# A nanobody against an Asp23/Gls24 family protein

The surface this nanobody covers is mostly helical, with acidic side chains beside patches of alanine, isoleucine and leucine, and a loop alongside. It belongs to an Asp23/Gls24 family envelope stress response protein from Bacillaceae. All structures and binding outcomes here are computed rather than measured.

Target sequence: MKNSRKIMPPHYREVCRAVCAIVHANLDEDRFFQPSRAWKRSSFFSARGFSFSDHGVIVGIEQDLLNVKIYATALTGDFPLYQTAFLLQERIAEEIRLLTSIFPNKIDIVITSVRTMQKKTQ

Starting nanobody: QLQLVESGGGLVQAGGSLRLSCTASGSVRRMGWFRQGPGKEREFVAVIYVKYGSIYYVDSVKGRFTISRDNAKNTLYLQMNSLKSEDTAVYYCAARESAPTVTTYWGKGTRVTVSS

Predicted complex (target, then binder):
Amino acid sequence: MKNSRKIMPPHYREVCRAVCAIVHANLDEDRFFQPSRAWKRSSFFSARGFSFSDHGVIVGIEQDLLNVKIYATALTGDFPLYQTAFLLQERIAEEIRLLTSIFPNKIDIVITSVRTMQKKTQ
Amino acid sequence: QLQLVESGGGLVQAGGSLRLSCTASGSVRRMGWFRQGPGKEREFVAVIYVKYGSIYYVDSVKGRFTISRDNAKNTLYLQMNSLKSEDTAVYYCAARESAPTVTTYWGKGTRVTVSS
């Protein structure tokens, strides 16, 4: 993979919206995490950057760095949460790179609660 | 393991249209098109997320290309209209498995050449 695509300011909103959709699509397919109801909406804009949030997912661009923060409820199961979180992060990062040519700076998963697993996929 | 077979490429005049097809041999969660022009890196063109039907395009093809899917035939389409010389490329079908593993499967590609 070559260098990350540079994100120009007129495209910040579109890029963040696309990245957020990628994140939600991956969360919807995941068996171990779902967006948290306990998240709070933060500012959509900063003085020197752009941020976008939607139902537990915050995507921001500051100094040309793409950052993703995911507030999630972990659904208990047979797999270690750390390992499943790492796999989710890798899946999201690769999809962002493939679809946007942007290398995300970081993808953080903040586990705010844990629940007994219910049928989520089927 | 998953097989993807593209078809529909060819030579077309600028301003013309082509329809690409890609059939998957098994279940997929998202399918899309990438392309690689002469001397260029492979770039994203379009993707459809199968469950919800969400669709994304690269900016350079918006309004000209339409991605769609026939779920019964497990076939992805790319309708390419108003073709330009810069659309000349080998077009690759791609499909992705979902969690917990990250695996992208690629077709062998179909060539599209746009002449003036």
């Amino acid at each position: 993979m070559k260098n990350s695509r540079k994100i120009m300011p007129p495209h910040y909103r579109e890029v963040c919206r696309a990245v957020c959709a990628i994140v939600h699509a991956n969360l919807d397919e995941d068996r171990f995490f779902q967006p948290s109801r306990a998240w709070k909406r933060s500012s959509f804009f900063s003085a020197r950057g752009f941020s976008f949030s939607d139902h537990g997912v915050i995507v921001g661009i500051e100094q040309d760095l793409l950052n993703v923060k995911i507030y999630a409820t972990a659904l208990t199961g047979d797999f270690p949460l750390y390992q499943t979180a790492f796999l989710l992060q890798e899946r999201i990062a690769e999809e962002i790179r493939l679809l946007t040519s942007i290398f995300p700076n970081k993808i953080d998963i903040v586990i705010t609660s844990v629940r007994t697993m219910q049928k989520k996929t089927q | 393991q998953l097989q993807l077979v593209e078809s529909g490429g060819g030579l077309v005049q600028a301003g013309g249209s082509l329809r690409l097809s890609c059939t998957a041999s098994g279940s997929v969660r998202r399918m899309g098109w990438f392309r690689q022009g002469p001397g260029k890196e492979r770039e994203f063109v379009a993707v459809i997320y199968v469950k919800y039907g969400s669709i994304y395009y690269v900016d350079s093809v918006k309004g000209r290309f339409t991605i769609s899917r026939d779920n019964a035939k497990n076939t992805l389409y790319l309708q390419m209209n108003s073709l330009k010389s810069e659309d000349t490329a080998v077009y690759y079908c791609a499909a992705r498995e979902s969690a917990p593993t990250v695996t992208t499967y690629w077709g062998k590609g179909t060539r599209v050449t746009v002449s003036s």

Numbering is sequential along each chain and follows no antibody scheme. Each mutant is built from and compared with the reference, the best design so far.

## The helical face and its neighboring loop

What does Y56L+P100M do to the starting nanobody?

The modelled interaction gets stronger, and this mutant becomes the reference. Binder Y56 lay against target A21, whereas L56 meets A18 and I22, suitably nonpolar partners. Position 100 only grazes target R91 either way, though neither mutation is tested alone.

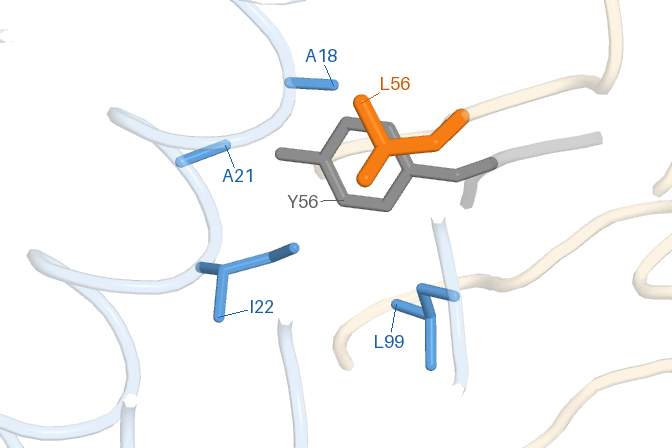
Y56L near target A18, A21, I22 and L99, with the old side chain gray, the new one orange and target residues blue. Each close-up shows one of several predicted models, with close polar atoms joined by dashes; the description keeps to bonds found in a majority of the models.

How does R29N fare?

It is a far better predicted binder and is carried forward. The arginine rested against target E29, while asparagine hydrogen-bonds to it. A shorter, neutral side chain may fit more easily here.

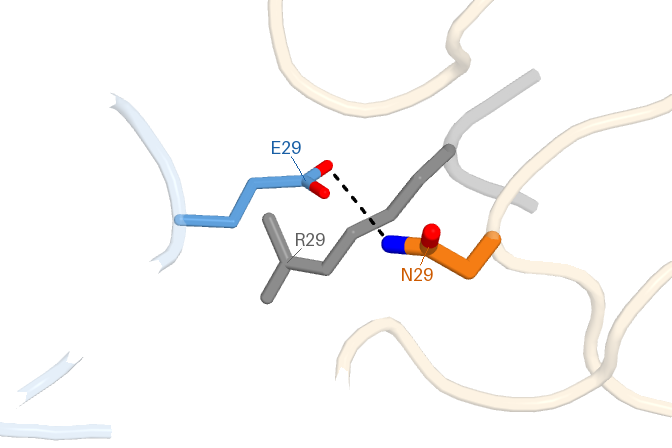
R29N beside target E29.

What happens with N29W+L56Y?

This mutant underperforms in silico. Tryptophan trades the hydrogen bond for packing against target A25, N26 and E29, while tyrosine leaves target A18 and I22 for A21. Binder R30 also loses its salt bridge to E29. Either mutation could be responsible.

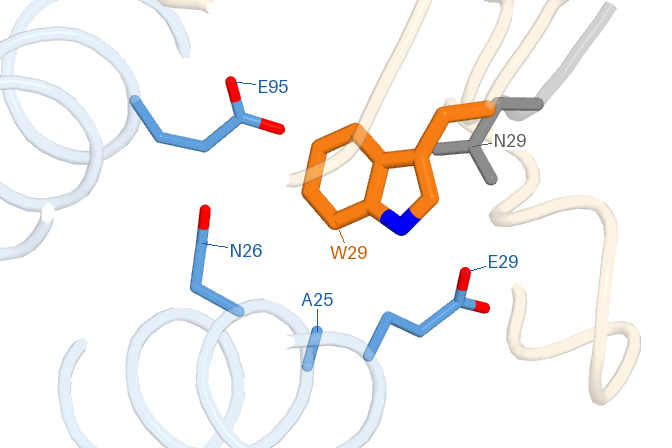
N29W with target A25, N26, E29 and E95.

Does Y52S+M100Y change the picture?

Predicted binding is about the same, so the reference stays. Serine gives up contact with target D28. Y100 touches target R91, as methionine did, and adds D30 and hydrogen bonds to the backbone of E29 and R31. Gain and loss may cancel.

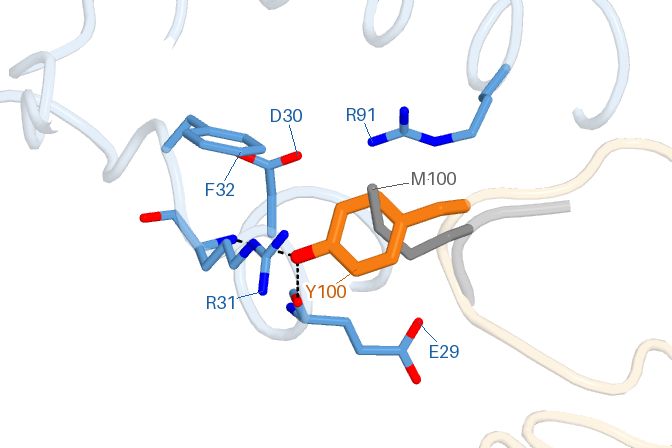
M100Y with target E29, D30, R31, F32 and R91.

## Around target E29 and E95

How does the calculation treat Y49R+A99E?

It strongly disfavors the pair. Binder Y49 touched target A25 and hydrogen-bonded to E95, while binder A99 touched target E29 and bonded through its backbone to R91. The mutant cannot be placed reliably, so its contacts are unknown.

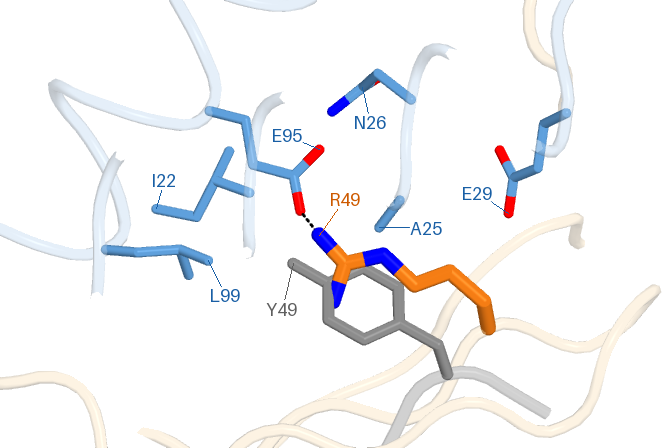
Y49R with nearby target residues, including A25, E29 and E95.

What comes of N29D?

The modelled interaction gets much weaker. Aspartate is about the size of asparagine, but replaces the hydrogen bond to target E29 with a nearby negative charge, making repulsion the likely cause.

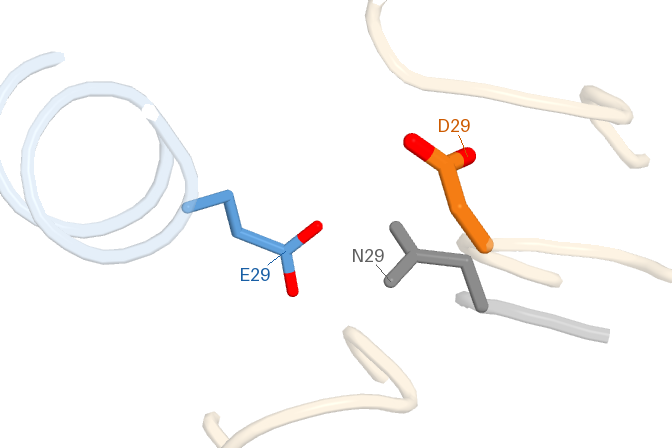
N29D next to target E29.

Where does N29W+Y52S stand?

It is roughly level with the reference in silico and is not kept. Tryptophan lies against target A25 and N26, perhaps offsetting the lost hydrogen bond to target E29 and the contact Y52 made with target D28.

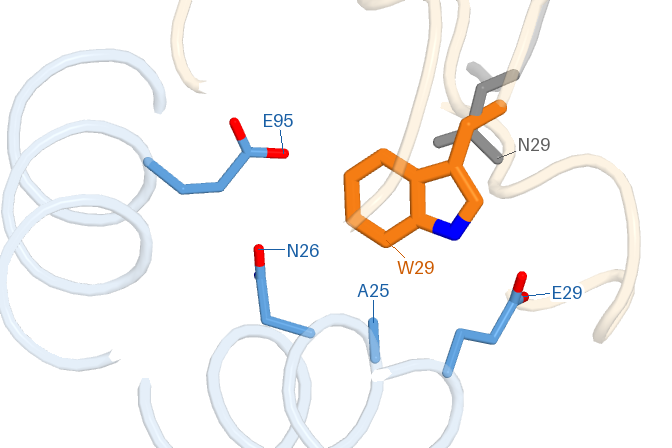
N29W amid target A25, N26, E29 and E95.

What is the effect of R96H?

The mutant is a far poorer predicted binder. In this reference, arginine only brushes target E94, E95 and L98, and histidine scarcely reaches target E29. Such light contacts do not explain the drop, though losing positive charge near an acidic surface may matter.

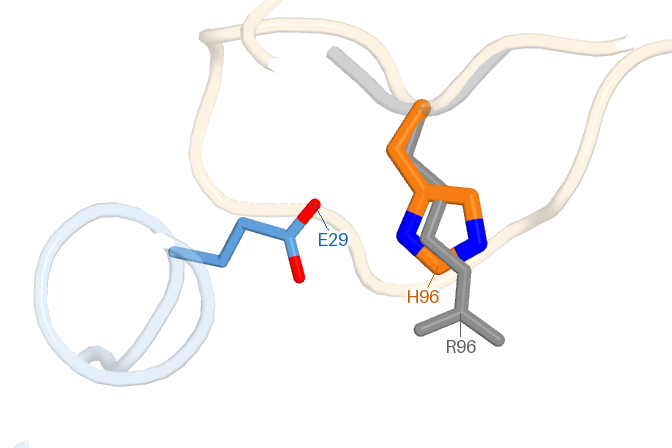
R96H near target E29, with the old binder laid onto the new pose.

How does A99Q compare?

It is disfavored by the calculation. Alanine's contact with target E29 and backbone hydrogen bond to target R91 disappear, and glutamine finds no lasting partner. The site may lack room for it.

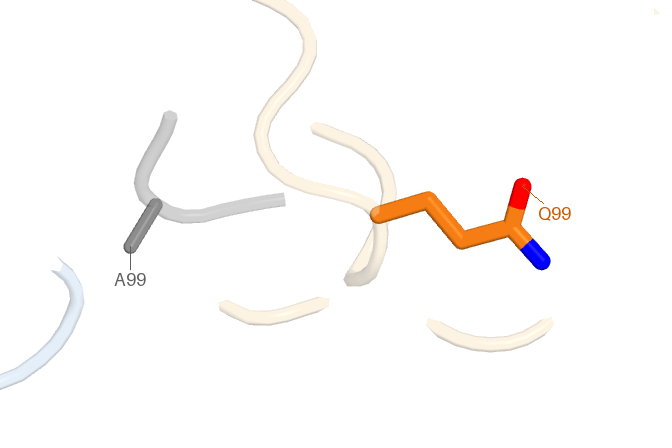
A99Q, with the old binder laid onto the new pose and no target residue close enough to draw.

What about Y49G+Y52S?

The modelled interaction is essentially unchanged, and the reference stands. Glycine gives up the tyrosine's contacts with target A25 and E95. Position 52 leaves target D28 and hydrogen-bonds to E29 through both backbone and side chain, which may compensate.

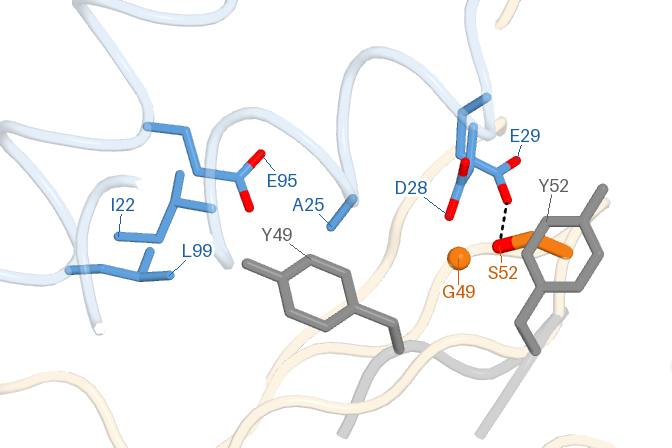
Y49G+Y52S with target I22, A25, D28, E29, E95 and L99.

## From target H24 to F32

What does N29F+A99S do?

It outperforms the reference in silico and replaces it. Phenylalanine exchanges asparagine's hydrogen bond for packing across target A25, N26 and E29. Serine keeps alanine's contacts and adds a hydrogen bond to the E29 backbone. Binder Y52 also gains target H24 and A25. The credit cannot be divided between the mutations.

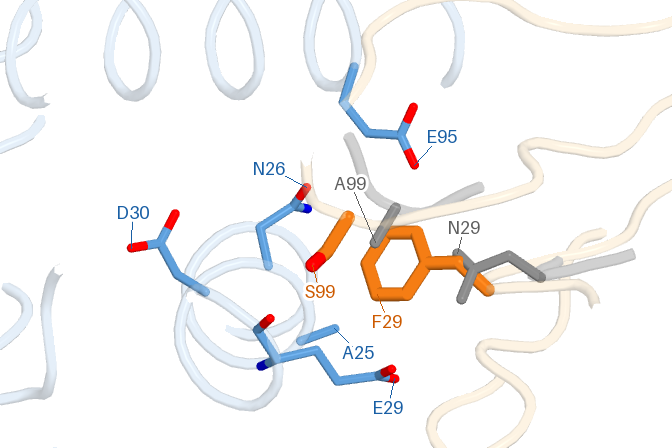
N29F+A99S with target A25, N26, E29, D30 and E95.

How does S99D perform?

Predicted binding falls sharply. Aspartate forms a salt bridge with target R31 but loses serine's contacts with E29, which may repel it. The pose shifts, and binder F29 leaves target A25 and N26.

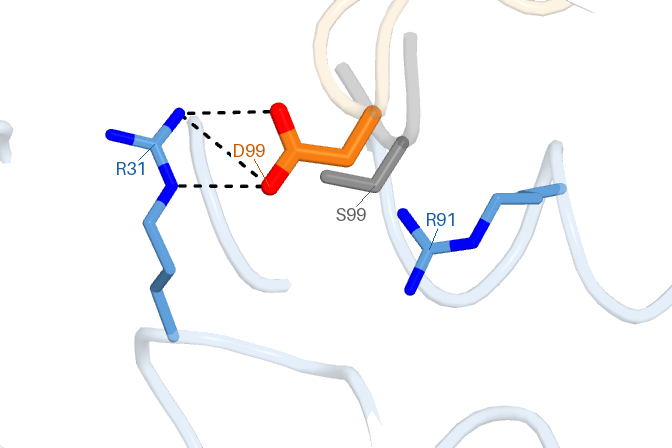
S99D near target R31 and R91, with the old binder laid onto the new pose.

What follows from Y52I+S99K?

The result is a poorer predicted binder. Isoleucine retains target A25 and D28 but misses H24. Lysine, despite its complementary charge, hardly meets target E29, and serine's hydrogen bonds are gone. Both losses may contribute.

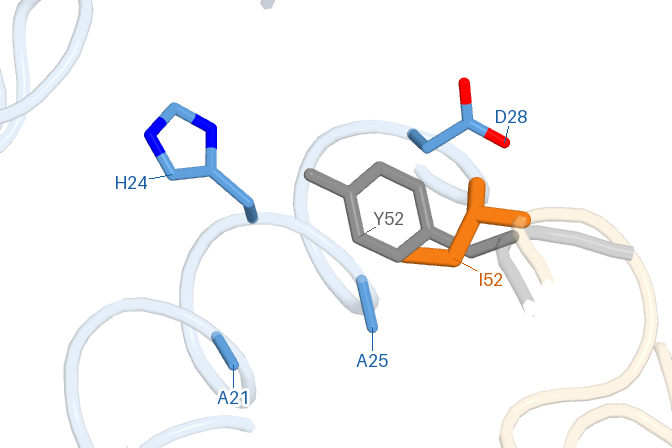
Y52I with target A21, H24, A25 and D28.

Does M100F make a difference?

The modelled interaction gets weaker. In the current reference, methionine lies along target D30, R31 and F32, whereas phenylalanine reaches only R31. A flexible chain may follow this loop more closely.

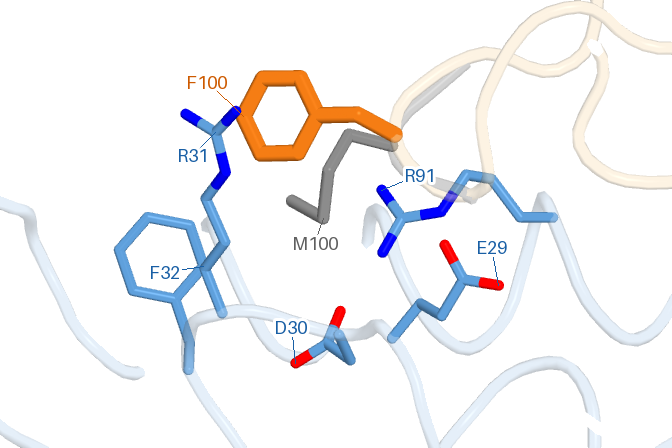
M100F beside target E29, D30, R31, F32 and R91.

How does S99T turn out?

It underperforms by a wide margin in silico. Threonine keeps the backbone bond to target R91 and leans on that residue, but loses E29, while binder F29 slips off target A25 and N26. The extra methyl group probably crowds the site.

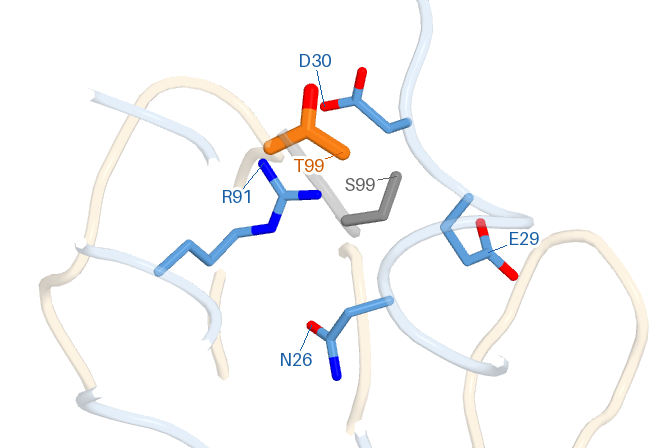
S99T with target N26, E29, D30 and R91.

What results from R96Y+S99R?

The calculation strongly disfavors it. Binder R96 in this reference has a hydrogen bond to target N26 and a salt bridge to E95. Tyrosine loses both, although it hydrogen-bonds to E95 and touches target R91. Arginine at 99 keeps none of serine's contacts. The two effects are not separated here.

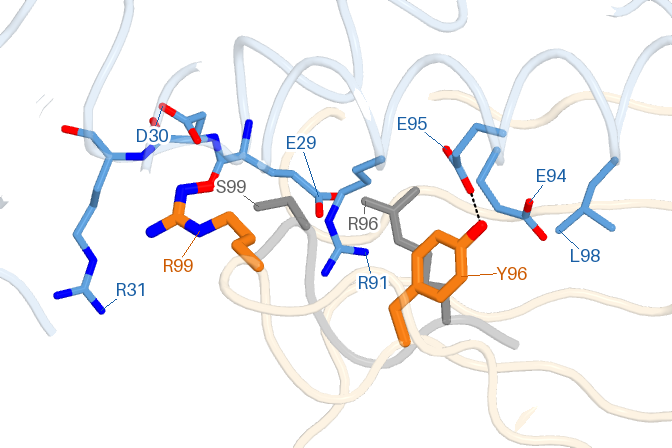
R96Y+S99R with nearby target residues, including E29, R91 and E95.

What happens with F29R+L56I?

This mutant is a much poorer predicted binder. Arginine gains a salt bridge to target E29 but abandons A25 and N26, and isoleucine holds target A18 without I22. The lost packing apparently outweighs the charge pairing.

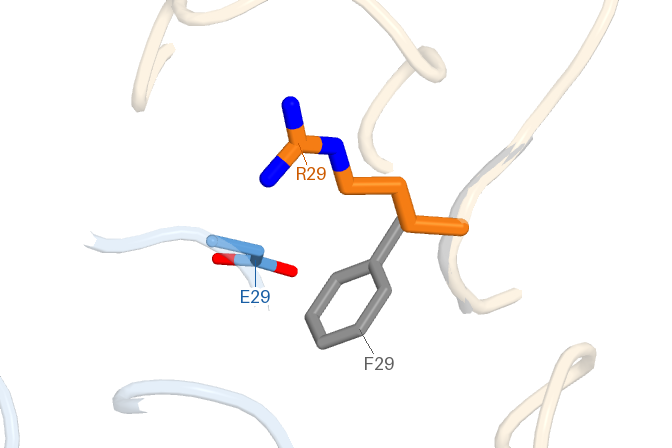
F29R near target E29, with the old binder laid onto the new pose.

## The interface as a whole

The best design carries R29F+Y56L+A99S+P100M and is a far better predicted binder than the start.

Its sequence: QLQLVESGGGLVQAGGSLRLSCTASGSVFRMGWFRQGPGKEREFVAVIYVKYGSILYVDSVKGRFTISRDNAKNTLYLQMNSLKSEDTAVYYCAARESSMTVTTYWGKGTRVTVSS

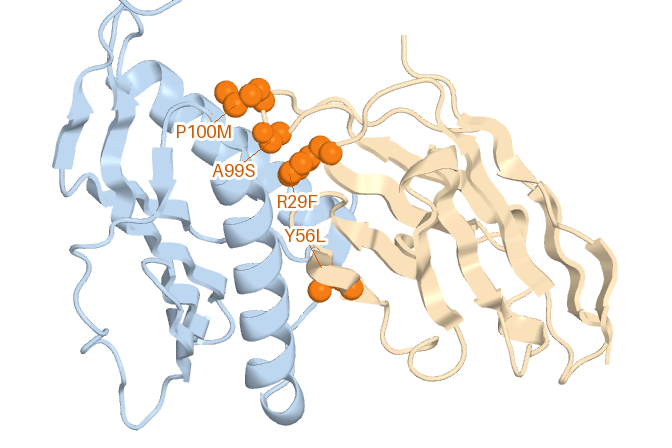
The final complex, with the target pale blue, the binder pale orange and side chains that differ from the start as orange spheres.

What does this target want from a binder?

The predictions favor uncharged side chains at binder positions 29 and 99, even though both face the acidic target E29. Position 29 suits asparagine for hydrogen bonding or, in the best design, phenylalanine for packing. Position 99 appears to need something as small as alanine or serine.

They also favor arginine at binder position 96, near target E95, and methionine at 100, along the loop. Leucine at 56 fits target A18 and I22, though that evidence comes only from paired mutations. Binder F34, F44, V47 and W106 cover target L98 and L99, but are never varied. Binder Y49 and Y52 pack broadly, yet replacing them together with glycine and serine makes little computed difference.

The calculations argue against aspartate at 29 or 99, branched or long side chains at 99, histidine at 96 and phenylalanine at 100. They also caution against accepting a new salt bridge at the cost of packing on target A25 and N26.